# A minibinder for a DUF192 domain-containing protein

This site on a DUF192 domain-containing protein from Alphaproteobacteria posed a problem of mixed chemistry. Aromatic and methionine side chains lay among acidic and basic ones, so a binder had to cover nonpolar surface without leaving buried polar groups unpaired.

Target sequence: MLSVVGGLLLAVSTPQPLQAQGAPKFPTDSLTIVAAPDERHTFTVEVARTEDQRAWGLMYRRELARDHGMLFVYPRVRRVAMWMKNTFISLDMLFIGPDGRIRRIHRDAEPESRASIRSGKPVKAVLEVRAGTAARLGLEPGDRVRHPVFGGGG

Starting minibinder, 85 residues: NETLEKLKKVAKKHGFGLILFNPEGEPYETFKEDEDEDEDEDEDEDELMRAFEQVKDLLQELEEQGYDVEAGTGPAFRVRKRENQ

The predicted pose of the binder on its target:
Amino acid sequence: MLSVVGGLLLAVSTPQPLQAQGAPKFPTDSLTIVAAPDERHTFTVEVARTEDQRAWGLMYRRELARDHGMLFVYPRVRRVAMWMKNTFISLDMLFIGPDGRIRRIHRDAEPESRASIRSGKPVKAVLEVRAGTAARLGLEPGDRVRHPVFGGGG
Amino acid sequence: NETLEKLKKVAKKHGFGLILFNPEGEPYETFKEDEDEDEDEDEDEDELMRAFEQVKDLLQELEEQGYDVEAGTGPAFRVRKRENQ
């Protein structure tokens, strides 16, 4: 096993185990969840847009701050399924349509479970946040999530 | 590998993302999720979900054959044969 050489950019292609190369890089952004009756909650999210980023997701994370999450953005609106393979923290999953409205909420997803968690409806994105967030903020289907991926038709 | 070929076929048919890695961790084949909207609106939900469950079964088989499967979302999956002992 070779340690990562700290800070040096190496042009040499060195084979590494998939897990040792770690997660792909995720750009960060801000989004707002609007809960009834007009409570706005700002989250810092990592954005997963590529196949590699979406496939990795929050795998292996040991913690997630209560105002942080990951926004999975799909190339087209369709039904999706999620699972918790290699995912150690419990999560709430918000299944969001292209209009930014939450179409389904799955609460308290079981760590490491291989069970399918289905969107049930076509979605543009899935927002994963710390388990208990939906209950704490009183989120319901129909509540709005504001982010540029939902504005302007997408 | 027959299981891997079945996985590729299902992923291609249903527009699932799939990235295959060699044991050195380098991607060598990528199947992108549907972006071009060739057949998106008429796909039966039940058929799509059955395909997703089939993918999960095939991924389980690959893990039993010594592959790493690192996938937390559908419809995109990462698959690599483990560098093993």

Every structure and every effect on binding described here was predicted by computation rather than measured. Each round mutated the running best, initially the starting design, and was compared with it.

## Helix 2 and the approach to strand 4

Round 1 changed Phe52 to Tyr and Glu53 to Lys in binder helix 2, and predicted binding was greatly reduced. Phe52 had rested against target Ala81 and Ser116, while Glu53 had hydrogen-bonded to that serine and formed a salt bridge with target Arg118. The variant could not be placed reliably. A positive charge facing the arginine, an added hydroxyl at a packing site, or both may have been responsible.

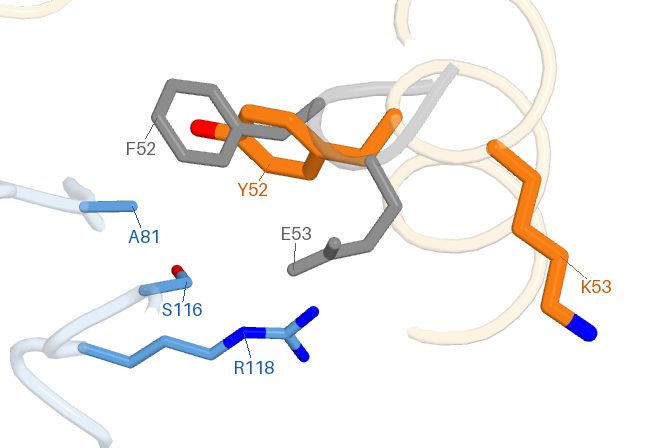
Binder Phe52 to Tyr and Glu53 to Lys, with old side chains in gray, new ones in orange, and target Ala81, Ser116 and Arg118 in blue. Each close-up shows one of several predicted models, with close polar atoms joined by dashes; only those that persist from model to model count as bonds in the text.

In round 2, Arg50 to Glu in helix 2 and Ala76 to Thr in strand 4 left predicted binding essentially unchanged. Neither residue at binder position 50 made lasting contact with the target. Thr76 kept alanine's contact with target Glu51 and also reached target Ala55, without evident benefit. The starting design remained the running best.

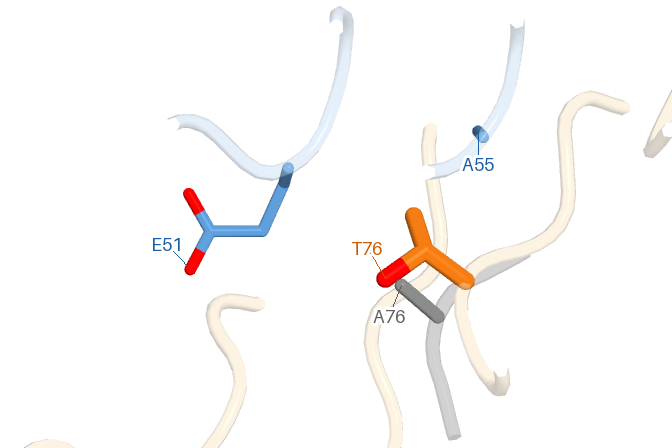
Binder Ala76 to Thr, with target Glu51 and Ala55.

Round 3 combined Leu48 to Val in helix 2 with Pro75 to Ile in the loop before strand 4, and the modelled interface improved greatly. Val48 lay against target Arg79, as leucine had. Ile75 retained proline's contacts with target Tyr74 and Val80 and added target Arg78. Elsewhere, binder Phe52 gained contact with target Trp83, although binder Glu45 lost its salt bridge to target Arg79.

A branched hydrocarbon at binder position 75 may have filled this patch better than the proline ring, but neither mutation was tested alone. Both were carried forward.

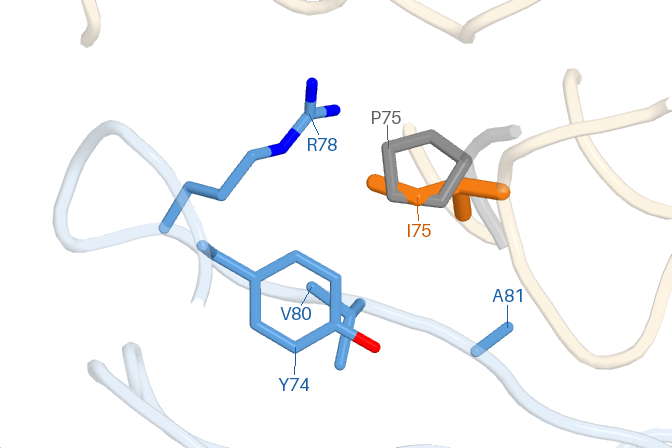
Binder Pro75 to Ile, with target Tyr74, Arg78, Val80 and Ala81.

## The loop after strand 3 and the strand 4 arginine

With Glu35 to Ile and Gly72 to Ile in round 4, the modelled interface deteriorated severely. Glu35, in the binder's acidic loop, had touched target Pro75 and sat near the like charge of target Glu51. Gly72, in the loop after strand 3, had used its backbone to hydrogen-bond with target Ala55 and Trp83. No dependable bound arrangement emerged, possibly because such a close backbone approach left little room for a side chain.

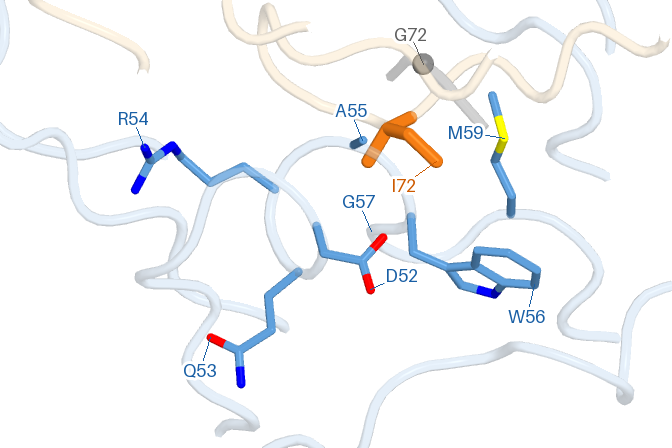
Binder Gly72 to Ile, laid onto the earlier design's pose, with target Arg54, Ala55, Trp56 and Met59.

Round 5 introduced Glu70 to Leu and Thr73 to Asn, both in the loop after strand 3, and predicted binding was sharply reduced. Glu70 had made a backbone hydrogen bond to target Tyr60, whereas leucine only grazed target Met59 and Tyr60. Thr73 had hydrogen-bonded to the target backbone at Arg54, Ala55 and Trp83. Here asparagine merely lay against target Ala55 and Phe72, suggesting that the loop had lost much of its polar anchoring in this combination.

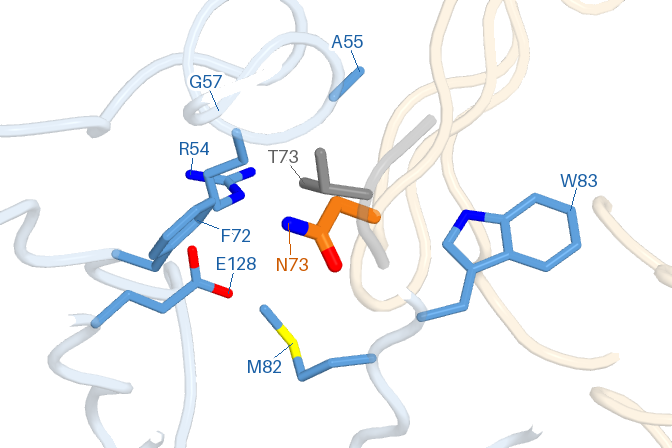
Binder Thr73 to Asn, with target Arg54, Ala55, Phe72 and Trp83.

Val48 to Glu and Arg78 to Gln, in round 6, greatly reduced predicted binding. Val48 had contacted target Arg79. The binder's Arg78, on strand 4, had formed a salt bridge with target Asp52 and leaned on target Trp56. The variant gave no trustworthy complex to inspect. Arginine suits an acid beside an aromatic ring, and the shorter, neutral glutamine probably served less well, though the new charge at binder position 48 may also have mattered.

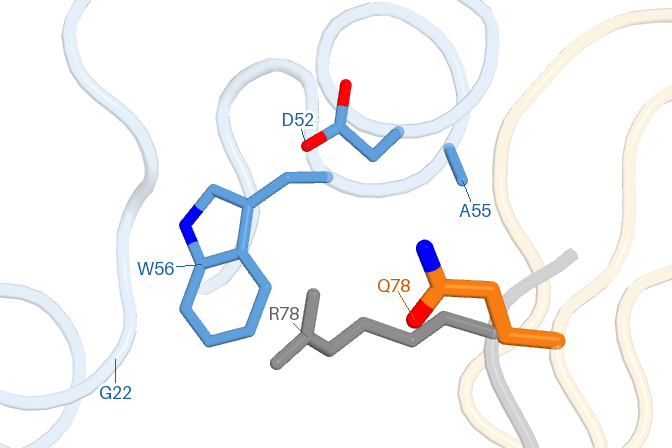
Binder Arg78 to Gln, with target Gly22, Asp52, Ala55 and Trp56.

Round 7 paired Phe52 to Tyr with Arg78 to Val, and the modelled interface deteriorated markedly. The binder shifted on the target. Phe52 had spanned target Ala81, Met82, Trp83 and Ser116, of which tyrosine kept only Ala81. Val78 scarcely reached target Asp52 and Ala55, with the salt bridge and tryptophan contact gone. Losses at either position could have caused the shift.

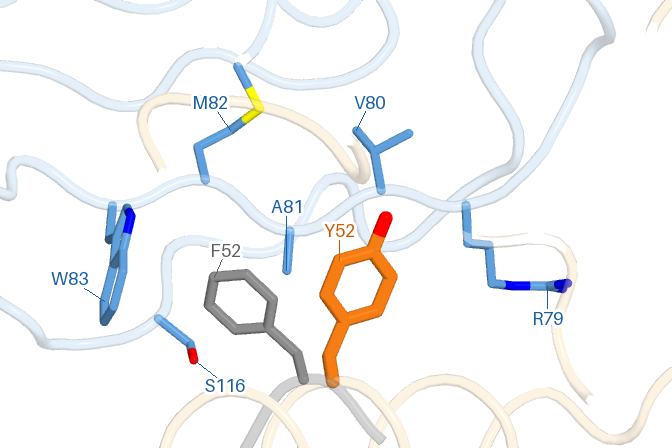
Binder Phe52 to Tyr, with target Ala81, Met82, Trp83 and Ser116.

In round 8, Gly72 to Ile came with Ile75 to Asp, and predicted binding was heavily reduced. The variant had no reliable placement. It added bulk where the binder's glycine had approached target Ala55 and Trp83, and put a carboxylate where isoleucine had covered target Tyr74, Arg78 and Val80. Even with that arginine nearby, stripping water from an acid at this largely nonpolar spot could have been costly.

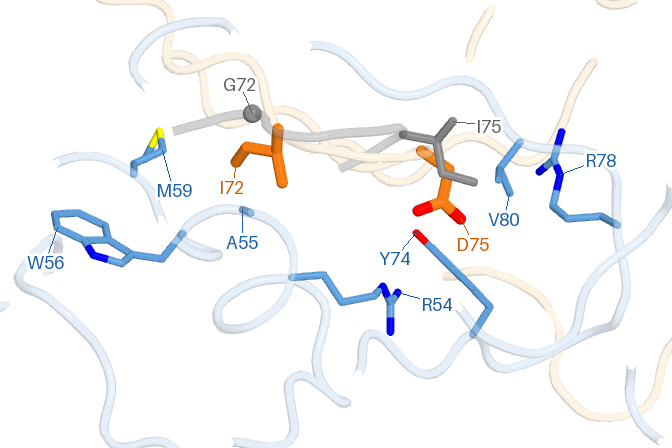
Binder Gly72 to Ile and Ile75 to Asp, with target Ala55, Trp56, Tyr74, Arg78 and Val80.

Round 9 changed Glu43 to Leu in the acidic loop and Arg78 to Ser in strand 4; the modelled interface deteriorated badly. Binder Glu43 had paired with target Arg78, and binder Arg78 with target Asp52. Neither replacement could form a salt bridge, which may explain why no convincing complex was found.

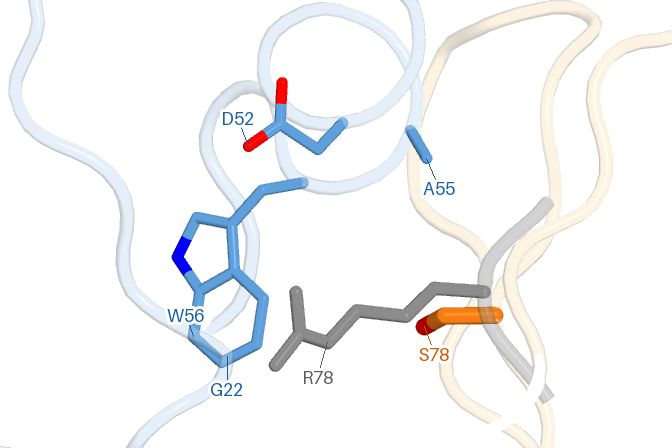
Binder Arg78 to Ser, with target Gly22, Asp52, Ala55 and Trp56.

Glu53 to Leu and Gly72 to Ser followed in round 10, and predicted binding was greatly reduced. The binder's position on the target became uncertain. A leucine side chain could not replace the hydrogen bond from Glu53 to target Ser116, and even a small serine may have crowded the loop or altered its backbone near target Ala55.

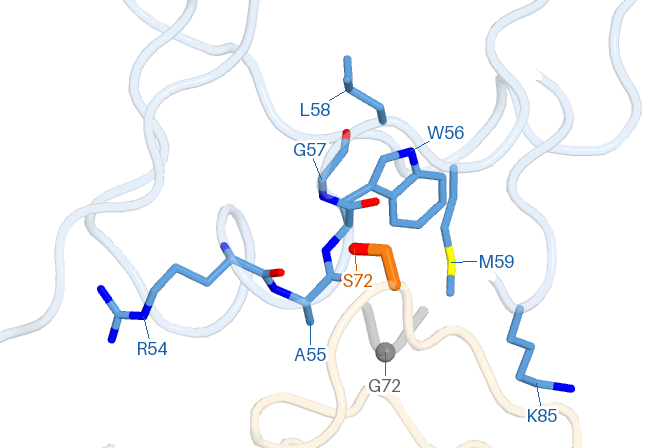
Binder Gly72 to Ser, laid onto the earlier design's pose, with target Ala55, Trp56, Met59 and Lys85.

## The acidic loop and its neighbours

Round 11 removed charges from the acidic loop with Glu33 to Asn and Glu37 to Leu, leaving predicted binding about unchanged. Asn33 kept the backbone hydrogen bond to target Glu51 and exchanged a salt bridge with target Arg54 for a hydrogen bond. Relief of repulsion from target Glu51 may have offset that exchange. Leu37 settled against target Arg76, which glutamate had only brushed, and binder Asp34 gained a salt bridge to target Arg78. Neither mutation was kept.

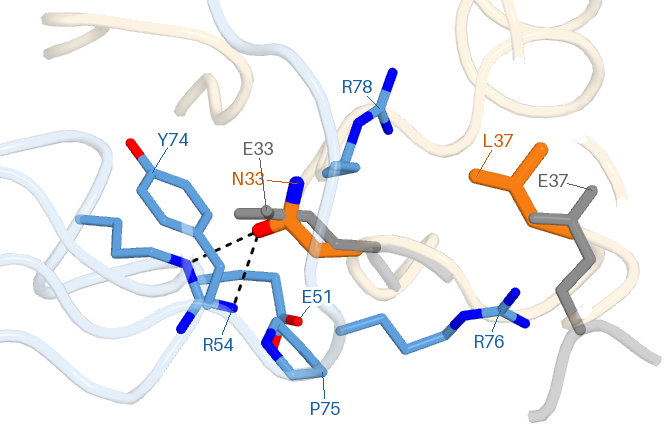
Binder Glu33 to Asn and Glu37 to Leu, with target Glu51, Arg54, Pro75 and Arg76.

When round 12 changed Ile19 to Lys in strand 1 and Glu33 to Tyr, the modelled interface deteriorated severely. Ile19 had lain against target Glu51 and Asp52, and Glu33 had engaged target Glu51, Arg54 and Pro75. Although lysine might seem to suit those acids, the variant could not be positioned with confidence. Lost packing from the isoleucine or the bulk of the tyrosine could have outweighed any attraction.

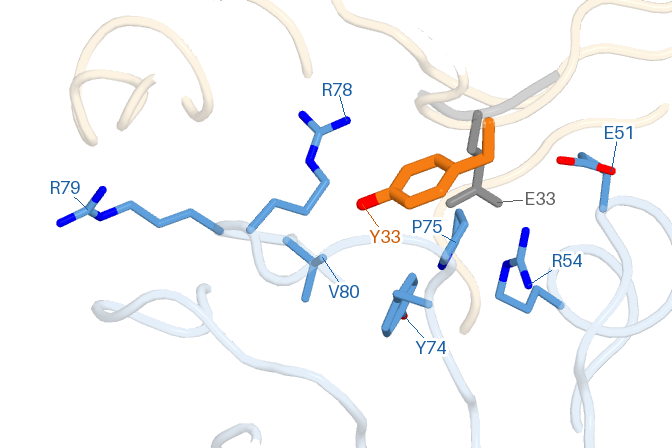
Binder Glu33 to Tyr, laid onto the earlier design's pose, with target Glu51, Arg54, Tyr74 and Pro75.

Round 13 made the loop mutations Lys32 to Tyr and Glu70 to Lys, and predicted binding was sharply reduced. Tyr32 touched target Glu51, as lysine had. Lys70 still hydrogen-bonded to target Tyr60 and now rested on that ring and on target Trp56. Binder Thr73 lost its hydrogen bond to the backbone of target Arg54, but the contacts did not readily explain so large a decline.

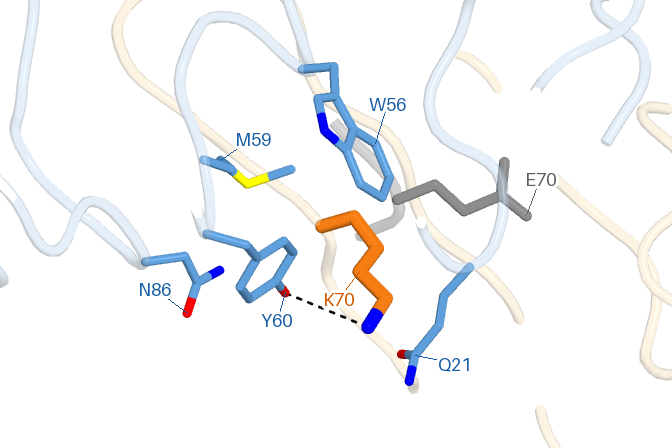
Binder Glu70 to Lys, with target Trp56, Met59, Tyr60 and Asn86.

## The loop facing target Trp83 and the surrounding positions

In round 14, Glu45 to Ser in helix 2 accompanied Thr73 to Asn, and the modelled interface deteriorated greatly. Glu45 had contacted target Arg79 and Gly120 and formed a salt bridge with target Arg118; the short, neutral serine hardly reached even Arg79. Asn73 sat against target Phe72 and Met82 without threonine's hydrogen bonds. Polar contacts were lost at both positions, and either loss could have contributed.

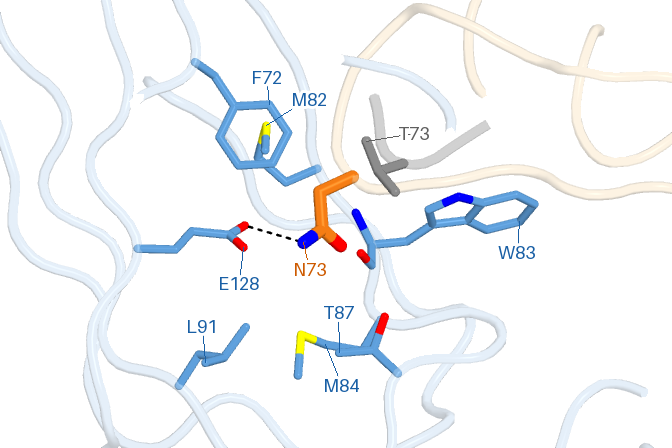
Binder Thr73 to Asn, with target Phe72, Met82, Trp83 and Glu128.

Round 15 brought Glu53 to Asn in helix 2 and Ala71 to Gln in the loop after strand 3, and predicted binding was heavily reduced. Asn53 preserved the hydrogen bond to target Ser116. Ala71 had touched target Ala55 and Trp56, whereas glutamine instead contacted and hydrogen-bonded to target Trp83. Binder Thr73 traded its bond to the backbone of target Arg54 for one to target Glu128. The longer side chain may have disturbed the loop, though the cause remained unclear.

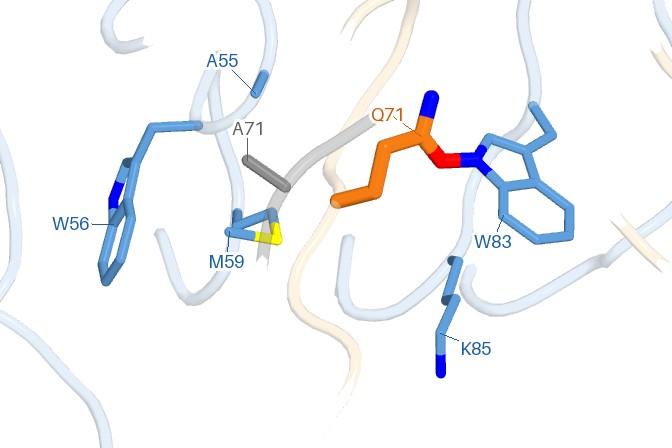
Binder Ala71 to Gln, with target Ala55, Trp56 and Trp83.

Round 16 joined Ala11 to Val in helix 1 with Thr73 to Asn, and predicted binding was improved. Binder position 11 had no persistent target contact before or after. In place of threonine's bonding pattern, Asn73 hydrogen-bonded to target Glu128 and to the backbone of target Leu58 and Trp83, while lying against target Phe72 and Met82. Binder Val69 and Gly72 also gained backbone hydrogen bonds, to target Asn86 and Thr87 respectively.

An amide can both donate and accept hydrogen bonds, and here asparagine found partners it had lacked in rounds 5 and 14. Its value therefore seemed to depend on the accompanying mutation, although the contacts did not show what Val11 contributed. Both mutations entered the running best.

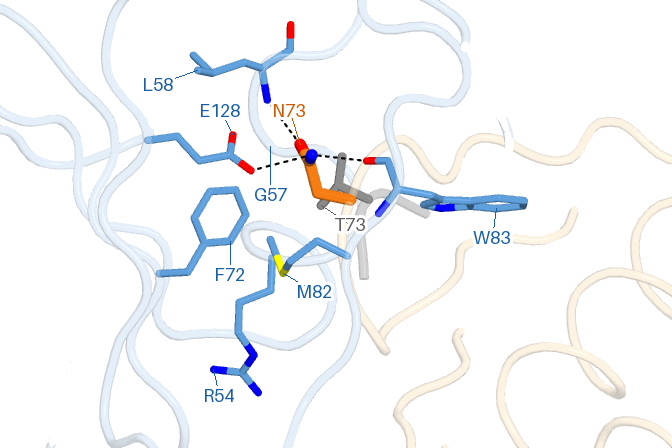
Binder Thr73 to Asn, with target Leu58, Phe72, Met82, Trp83 and Glu128.

After Lys32 to Tyr and Ala76 to Asn in round 17, predicted binding was effectively unchanged. Tyr32 maintained the contact with target Glu51. On strand 4, Asn76 kept alanine's contacts with target Arg54 and Ala55 and added a hydrogen bond to that arginine, but no longer touched target Glu51. Gain and loss may have cancelled, and the mutations were not retained.

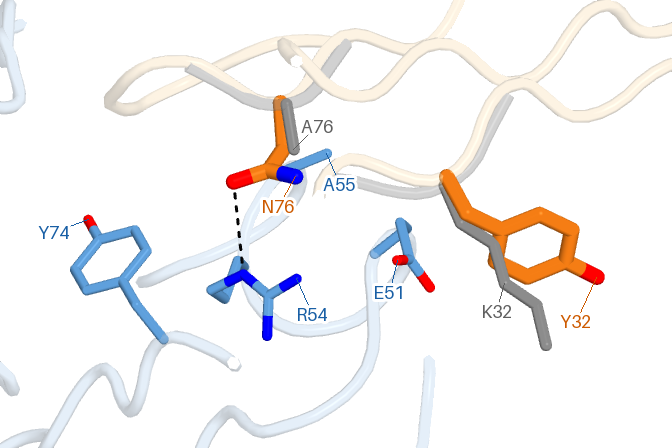
Binder Ala76 to Asn and Lys32 to Tyr, with target Glu51, Arg54, Ala55 and Tyr74.

## The interface as a whole

The best design came from round 16 and carried Ala11 to Val, Leu48 to Val, Thr73 to Asn and Pro75 to Ile. Its interface was modelled with confidence, and predicted binding was greatly improved over the start.

Final sequence: NETLEKLKKVVKKHGFGLILFNPEGEPYETFKEDEDEDEDEDEDEDEVMRAFEQVKDLLQELEEQGYDVEAGNGIAFRVRKRENQ

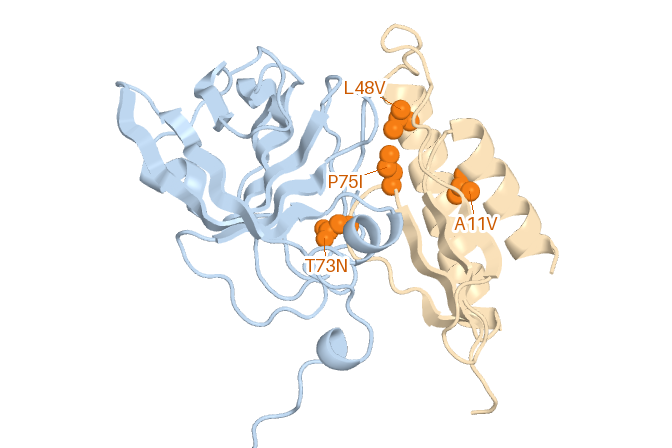
The whole final complex, with the target in pale blue, the binder in pale orange, and side chains that differ from the start as orange spheres.

The predictions favored a closely fitted, hydrogen-bonded loop after binder strand 3. This meant glycine at position 72, a small polar residue with bonding partners at 73, and a branched hydrophobic residue at 75 against target Tyr74 and Val80. Ile75 was favored together with Val48, and Asn73 only in the pairing with Val11, where binder Glu45 and Glu70 stayed intact.

On binder helix 2, the favored design used the nonpolar ring of Phe52 to cover target Ala81, Met82 and Trp83, with Glu53 bonding to target Ser116. Complementary charges surrounded these contacts: binder Arg78 faced target Asp52 beside Trp56, while binder Glu43 and Glu45 faced target Arg78 and Arg118. Binder Lys56, Leu59 and Glu63 also engaged the target around Trp83 and Lys85, but were never varied.

The predictions argued against adding a side chain at binder position 72, replacing Phe52 with tyrosine, shortening and neutralizing binder Arg78, or putting charges at the packing positions 19, 48 and 75. Variants that replaced binder Glu43, Glu45, Glu53 or Glu70 also fared poorly. Each of these cautions rested on paired mutations, so the repeated declines at positions 52, 53, 70, 72 and 78 carried the most weight. Binder position 76 tolerated small polar side chains, and Asn33 with Leu37 was also accepted, but their new contacts brought no predicted gain.